Side-chain changes in a nanobody modelled against a DUF4258 protein

The target was a DUF4258 domain-containing protein from Cyanophyceae, and the sequence used may be one domain of it. The site comprised one face of a helix, a neighbouring strand and nearby loops. The binder was a 125-residue nanobody, numbered sequentially along its chain rather than by an antibody scheme. All structures and binding outcomes were computed, and none was measured in the lab.

Target sequence: MAWKAEQEKREWHPATHSNRCFDIEKRLRDEGLDVKLVEYARTTDSILKVACIFEGPDADPHAERWKSYQETD

Starting nanobody: QVQLVESGGGVVQPGRSLRLSCAASGSIFRIDIMGWYRQAPGKQRELVASISDDGSYINYADSVKGRFTISRDNSKNTMYLQMNSLKPEDTAVYYCYAFIEPLGGPEPGRFTIYWGQGTQVTVSS

Folding the sequences together gives this model.
Amino acid sequence: MAWKAEQEKREWHPATHSNRCFDIEKRLRDEGLDVKLVEYARTTDSILKVACIFEGPDADPHAERWKSYQETD
Amino acid sequence: QVQLVESGGGVVQPGRSLRLSCAASGSIFRIDIMGWYRQAPGKQRELVASISDDGSYINYADSVKGRFTISRDNSKNTMYLQMNSLKPEDTAVYYCYAFIEPLGGPEPGRFTIYWGQGTQVTVSS
């Protein structure tokens, strides 16, 4: 069964490639958030092809940071 | 069903070298990114190094750049960490990890993280 954003309960951020998931993890941890990259899955988006999925004490499934990344990434 | 096994840890004097290995086995369709975390007593786990499936993207923690080298041999599903110029602050349990799509898994292109059991590295005079 394919990964679907509307069913995802964990914090996630879109990215162009799985390698970018590590850049996102580093950025979040540099901000002082205790989160860890635990999974990535293909999306249906033609550009943001990967969903980077995070867990941890500071993970927030409602984080709005992915929206601002669309404007700057 | 998927298993990662570390080896190569031990006790060494400062300035010496160790090479860690991490072998992946089991029902594996594809291994993507692999890497190493470490955890010293009383500290959070720290990313040490990571490497992409074809080796084109490699990342190191600032504390180990120039001293540690990550590599992988995909024919053996094995990753290595060459640790040179070891310091007491490198003392930790080293955990390998890999993002793996298991054979017969529910979704193509979905990679989940798997962890090894850890191997102790102690740098002491």

In the starting model, the binder's CDR3 lay along the target strand, with Phe111 and Ile113 forming backbone hydrogen bonds to target Tyr40 and Val38. In CDR1, Asp32 hydrogen-bonded to target Ser18 and Tyr40, and Ile33 packed against the helix. Each trial changed the binder and was compared with the parent sequence, meaning the best design up to that point.

In trial 1, Asp32Asn + Pro106Gly + Phe111Ala lowered computed binding. No reliable pose was obtained. The changes removed the CDR1 charge beside target Ser18 and Tyr40, a rigid CDR3 proline near target Met1, and the ring that had rested on target Tyr40. Their effects could not be separated.

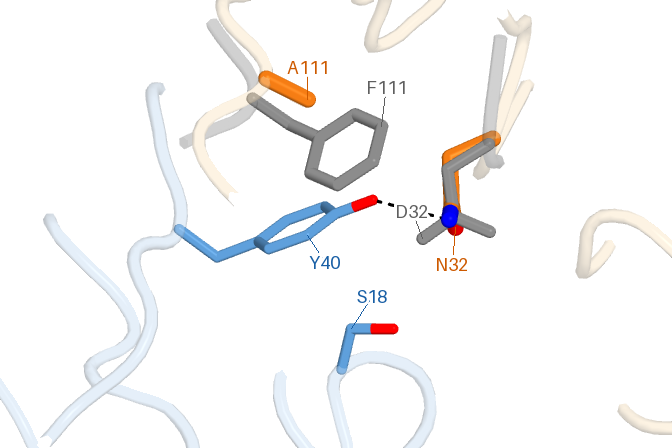
Phe111Ala and Asp32Asn near target Ser18 and Tyr40, with old side chains gray, new ones orange and target residues blue. In every panel, a dashed line is a polar contact in that particular model; the text counts only contacts that most of the models share.

Trial 2, Glu107Leu + Gly109Phe + Thr112Met in CDR3, left computed binding essentially unchanged. Phe109 gained packing and a backbone hydrogen bond with target Arg42, and Met112 lay against target Glu39. However, position 107 lost target Met1 and Ala2, and framework Tyr37 lost its hydrogen bond to target Glu25. Gains and losses may have cancelled, and the parent sequence was kept.

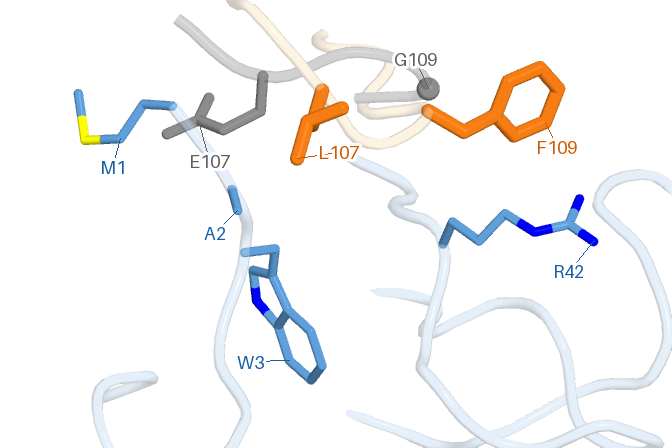
Gly109Phe and Glu107Leu with target Met1, Ala2, Trp3 and Arg42.

With Arg30Ser + Ile51Arg + Phe111Trp in trial 3, computed binding went up sharply. Neither position 30 in CDR1 nor position 51 in CDR2 contacted the target steadily, before or after. Trp111 retained the backbone hydrogen bond and packing with target Tyr40. Its larger ring plausibly covered that tyrosine better, although this trial did not isolate its contribution. All three changes were carried forward.

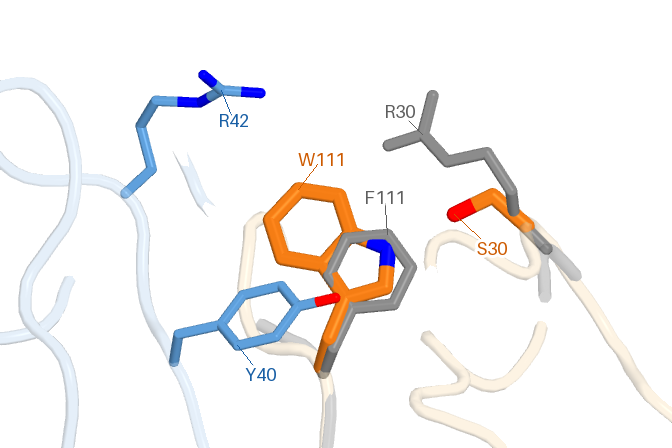
Phe111Trp and Arg30Ser with target Tyr40 and Arg42.

Trial 4 tested Thr112Asp, which was inferior by the score. Thr112 had only grazed target Val38 and Glu39, whereas the aspartate sat against Glu39. Repulsion between the two carboxylates was the likely cost.

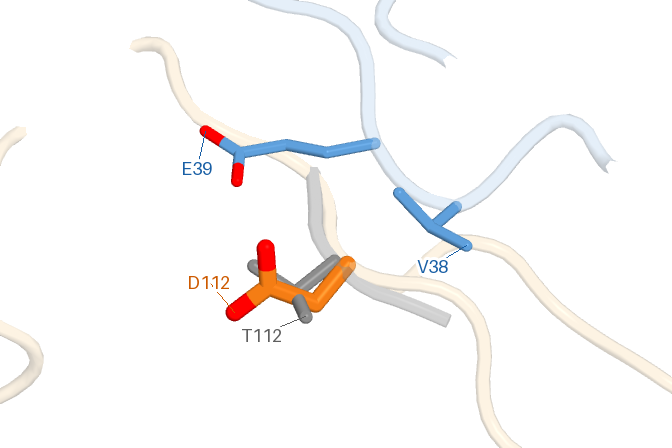
Thr112Asp beside target Val38 and Glu39.

Ile33Val + Phe99Ile + Glu107Lys, in trial 5, sent computed binding down steeply. The pose shifted. Val33 kept target Asn19 but lost Phe22. In CDR3, Phe99 had spanned target Phe22 and Leu37 through Tyr40, while Ile99 touched target Ser18, Phe22 and Tyr40, giving up most of the strand. Lys107 only brushed target Glu39, and binder Asp32 lost its hold on target Tyr40. No single change could be blamed.

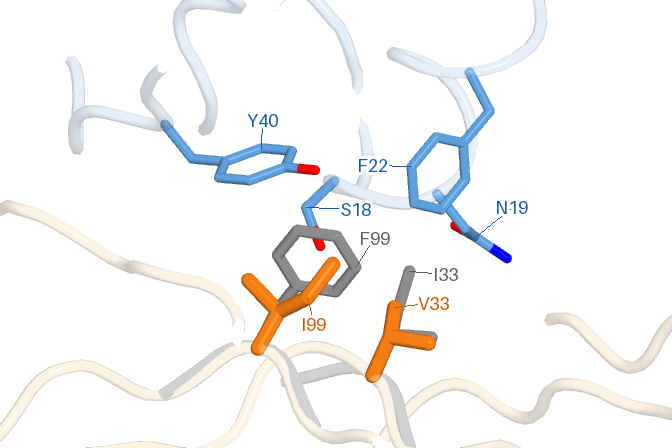
Phe99Ile and Ile33Val with target Ser18, Asn19, Phe22 and Tyr40, the old binder laid onto the new pose.

In trial 6, Tyr57Phe + Phe99His + Arg110Glu was far inferior by the score, and the model found no dependable pose. Tyr57 in CDR2 had packed against target Asn19 and Phe22, and Phe99 between the target's helix and strand. Arg110 in CDR3 had formed a salt bridge with target Glu39, so reversing its charge was one plausible cause.

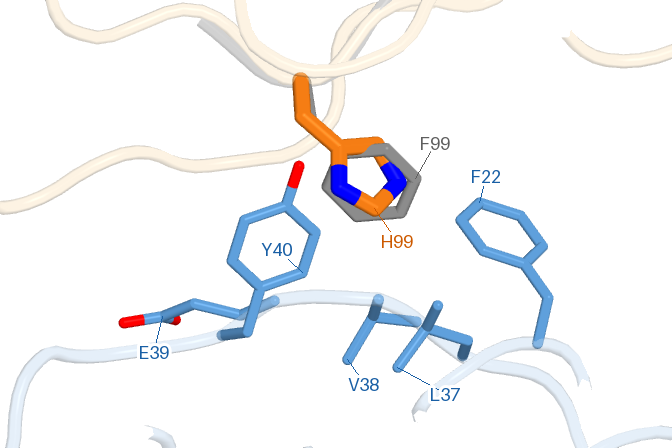
Phe99His with target Phe22 and Leu37 through Tyr40, the variant laid onto the earlier design's pose.

Trial 7 made the single change Phe99Ser, and computed binding went up. The serine gave up most of the ring's packing but hydrogen-bonded to target Tyr40. Meanwhile, binder Ile113 gained contacts with target Phe22, Leu37 and Tyr40, suggesting that the ring had occupied space the isoleucine could use. This variant became the parent sequence.

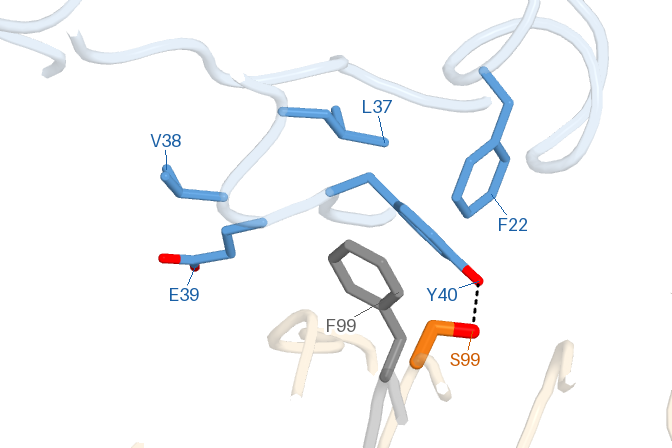
Phe99Ser with target Phe22 and Leu37 through Tyr40.

For Ile113Arg, in trial 8, computed binding fell a long way. The arginine formed a salt bridge with target Glu25 and a hydrogen bond to the backbone of target Leu37. It lost the packing against target Phe22, Val38 and Tyr40, as well as the backbone bond to Val38. The new polar contacts apparently could not replace a hydrophobic anchor and its strand pairing.

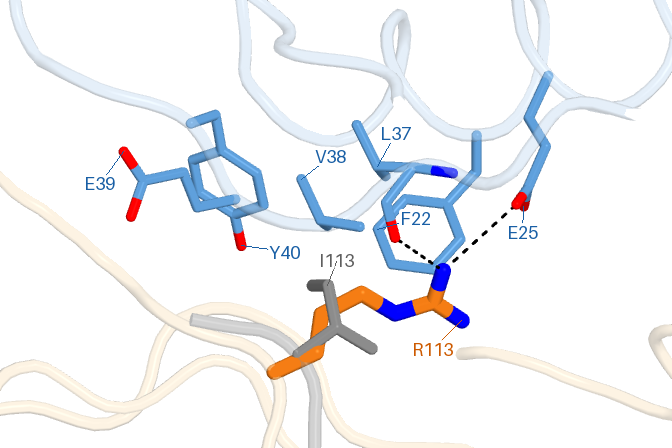
Ile113Arg with target Phe22, Glu25 and Leu37 through Tyr40.

In trial 9, the reversion Trp111Phe brought computed binding down. Both rings made the same kinds of contact with target Tyr40, though binder Ile113 no longer reached target Phe22. This single change showed that tryptophan was preferred here, perhaps for its greater surface, and suggested that it had contributed to the gain in trial 3.

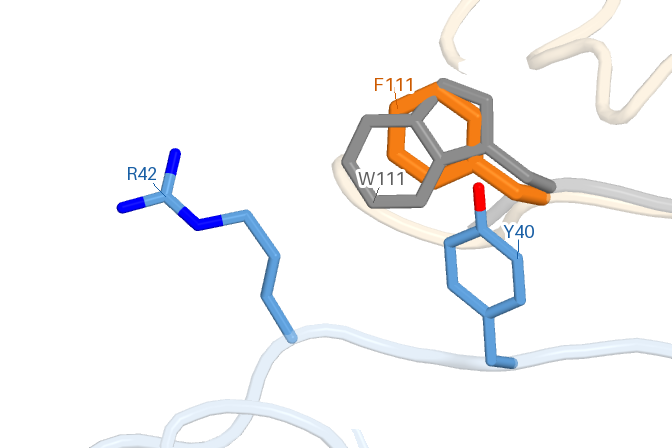
Trp111Phe with target Tyr40 and Arg42.

Trial 10, Pro108Ser + Arg110Tyr + Trp111Tyr in CDR3, was inferior by the score. Ser108 added a backbone hydrogen bond to target Met1. Tyr110 packed against target Trp3, Glu39, Ala41 and Ile53 and hydrogen-bonded to target Glu8 and Arg10, but could not form the Glu39 salt bridge. Tyr111 stayed on target Tyr40, while binder Asp32 and Ile113 lost their packing there and Gly109 lost a backbone bond to target Arg42. The added contacts seemingly did not offset these losses.

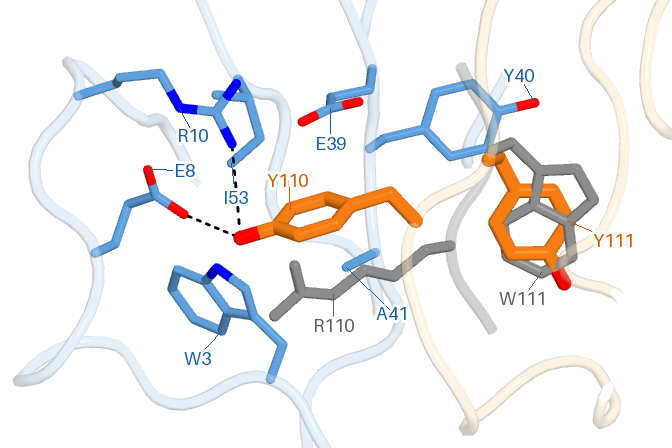
Arg110Tyr and Trp111Tyr with target Trp3, Glu8, Arg10, Glu39, Tyr40, Ala41 and Ile53.

Ile33Pro, in trial 11, caused a large drop in computed binding. Proline kept target Asn19 and Phe22 and exchanged Ser18 for Tyr40. The neighbouring binder Asp32 lost its hydrogen bonds to target Ser18 and Tyr40, gaining only a backbone bond to the latter. Proline's constrained backbone probably turned the aspartate out of position.

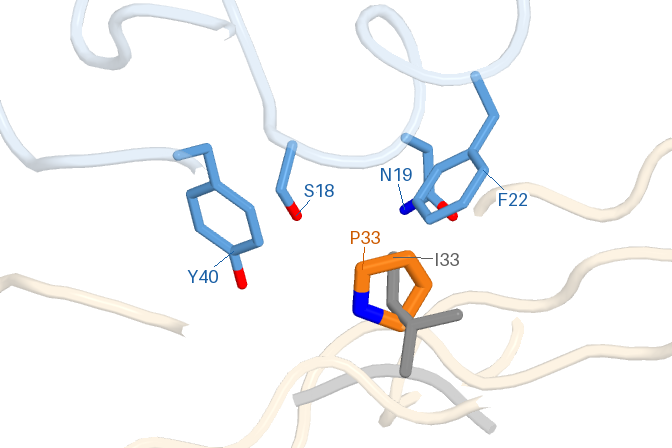
Ile33Pro with target Ser18, Asn19, Phe22 and Tyr40.

Trial 12 introduced Tyr97Val at the base of CDR3, and the variant was superior by the score. The tyrosine had packed against target Phe22, whereas valine made no lasting contact. Framework Leu47 now met Phe22, which binder Ile113 left, and framework Arg45 packed against target Arg29. Removing bulk may have let the framework settle against the helix. The change was carried forward.

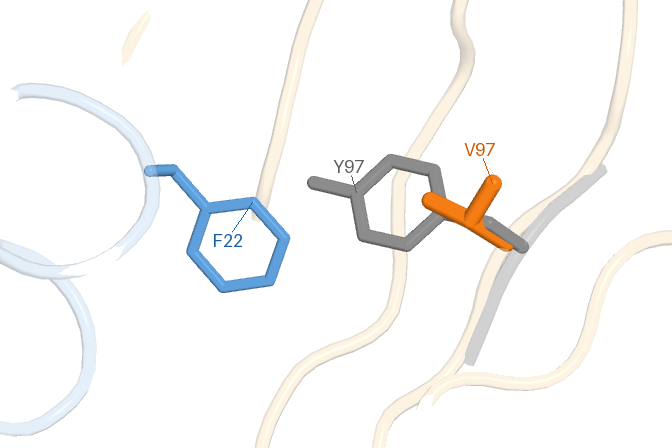
Tyr97Val near target Phe22.

In trial 13, computed binding went down with the reversion Ser99Phe. The ring regained target Phe22, Leu37 and Glu39, and binder Tyr37 and Ser50 made new helix contacts. However, the serine's hydrogen bond to target Tyr40 disappeared, as did the packing of binder Ile113 against target Leu37 and Tyr40. As in trial 7, the ring appeared to compete with Ile113.

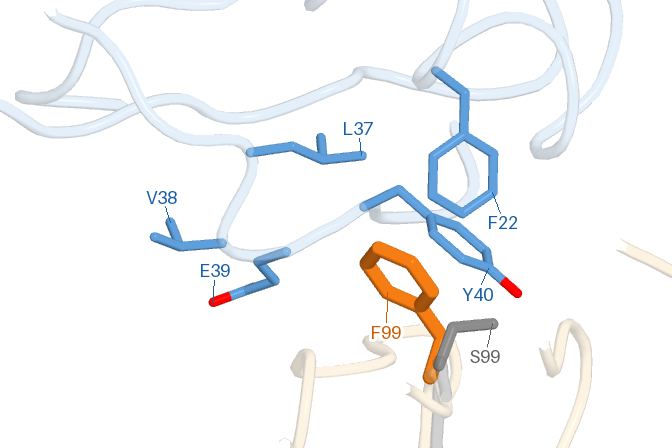
Ser99Phe with target Phe22 and Leu37 through Tyr40.

Ile33Thr + Trp111Phe + Ile113Lys, in trial 14, was markedly inferior by the score. The binder could not be placed with confidence. The changes put polar side chains where isoleucines had met the target's helix and strand, and shrank the ring on target Tyr40. The result agreed with trials 8 and 9 but did not apportion the loss.

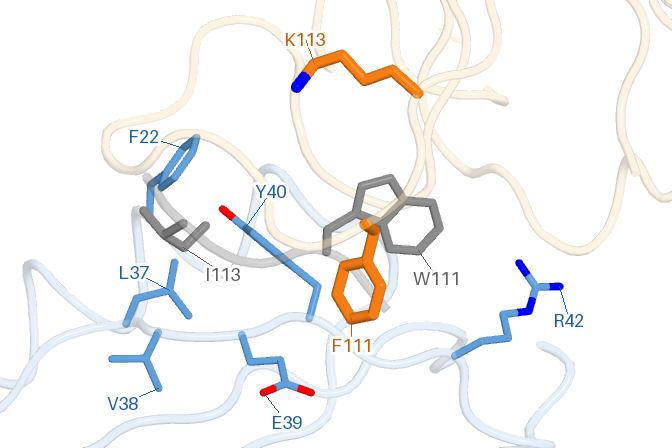
Trp111Phe and Ile113Lys with target Phe22, Leu37 through Tyr40, and Arg42.

In trial 15, Gly104Ile made no appreciable difference to computed binding. Neither residue at this CDR3 position held a contact with the target, which probably explained the tolerance. The change was not kept.

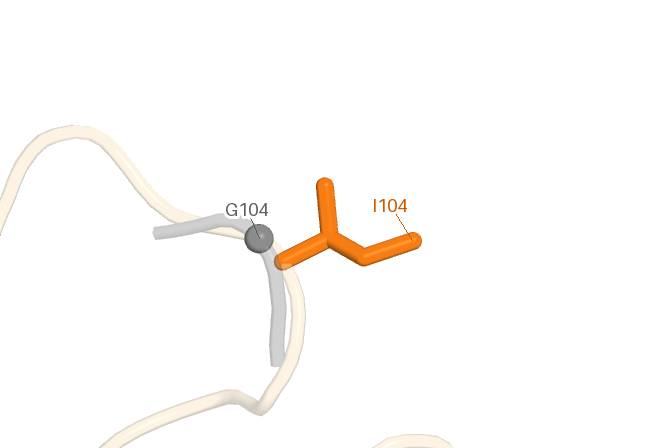
Gly104Ile, with no target residue close enough to be drawn.

Trial 16 applied Ile33Pro to the parent sequence that now carried Val97, and computed binding again dropped steeply. Proline preserved packing against target Ser18, Asn19 and Phe22 and added Tyr40, yet binder Asp32 lost the same hydrogen bonds as in trial 11. This supported the inference that the cost lay in disturbing the neighbour.

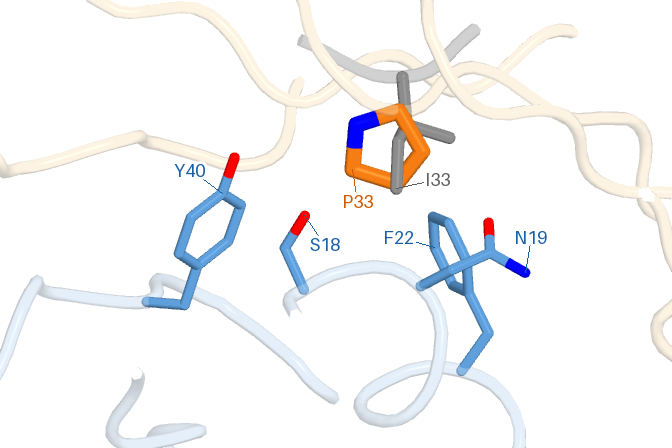
Ile33Pro beside target Ser18, Asn19, Phe22 and Tyr40.

Trial 17, Asn59Gly + Arg110Asn + Ile113Arg, was much inferior by the score and yielded no trustworthy pose. Asn59 in CDR2 had made no regular target contact. The other changes removed the charge paired with target Glu39 and the isoleucine on the strand. Ile113Arg alone had been very costly, so the remaining changes could not be judged.

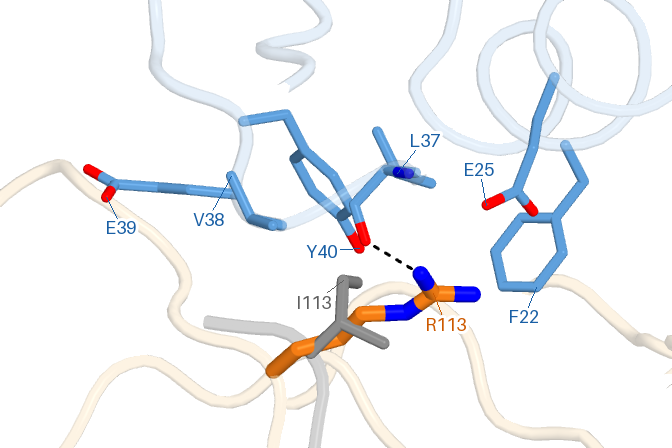
Ile113Arg with target Phe22, Glu25, Leu37, Val38, Glu39 and Tyr40.

With Gly109Asp + Trp111Phe + Ile113Arg in trial 18, computed binding went down heavily. The pose was again uncertain. All three positions had formed backbone hydrogen bonds with the target strand, at Arg42, Tyr40 and Val38 respectively. The latter two changes had each been unfavorable alone, leaving the effect of Asp109 unresolved.

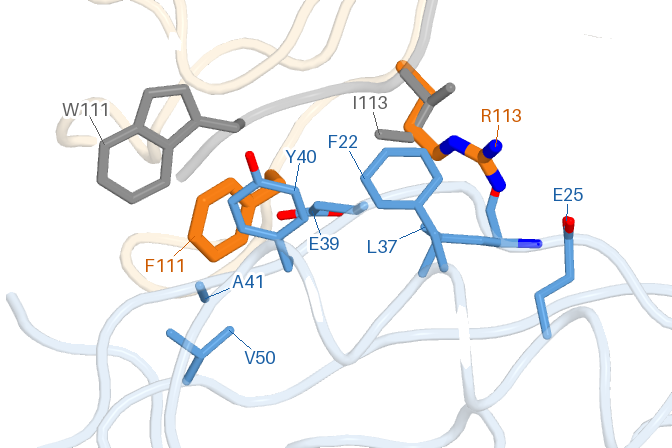
Ile113Arg and Trp111Phe with target Phe22, Glu25, Leu37, Glu39, Tyr40, Ala41 and Val50, the variant laid onto the earlier design's pose.

The best design overall came from trial 12 and carried Arg30Ser + Ile51Arg + Tyr97Val + Phe99Ser + Phe111Trp. Its computed binding was far above that of the starting nanobody, and its interface was predicted with confidence.

Final nanobody: QVQLVESGGGVVQPGRSLRLSCAASGSIFSIDIMGWYRQAPGKQRELVASRSDDGSYINYADSVKGRFTISRDNSKNTMYLQMNSLKPEDTAVYYCVASIEPLGGPEPGRWTIYWGQGTQVTVSS

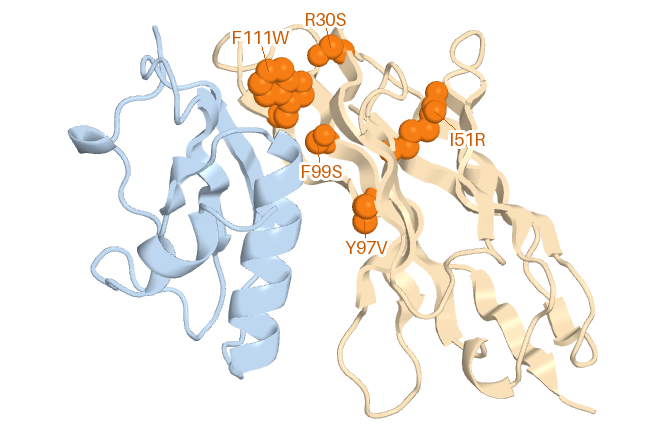
The final complex, with the target pale blue, the binder pale orange and side chains that differ from the start as orange spheres.

The predictions favored a binder that paired its CDR3 backbone with the target strand through positions 109, 111 and 113 and surrounded target Tyr40. Tryptophan was preferred at binder position 111 and hydrophobic isoleucine at 113. Smaller residues were favored nearby, with a hydrogen-bonding serine at 99 and valine at 97, apparently leaving room for Ile113 and the framework. The best design also kept Ile33 against the target helix, Asp32 bonded to target Ser18 and Tyr40, and Arg110 paired with target Glu39, although the last two were changed only in combinations. The predictions argued against a long, positively charged side chain at binder position 113, proline at 33, an acid at 112 beside target Glu39, and large rings at 97 and 99, even where these offered additional contacts.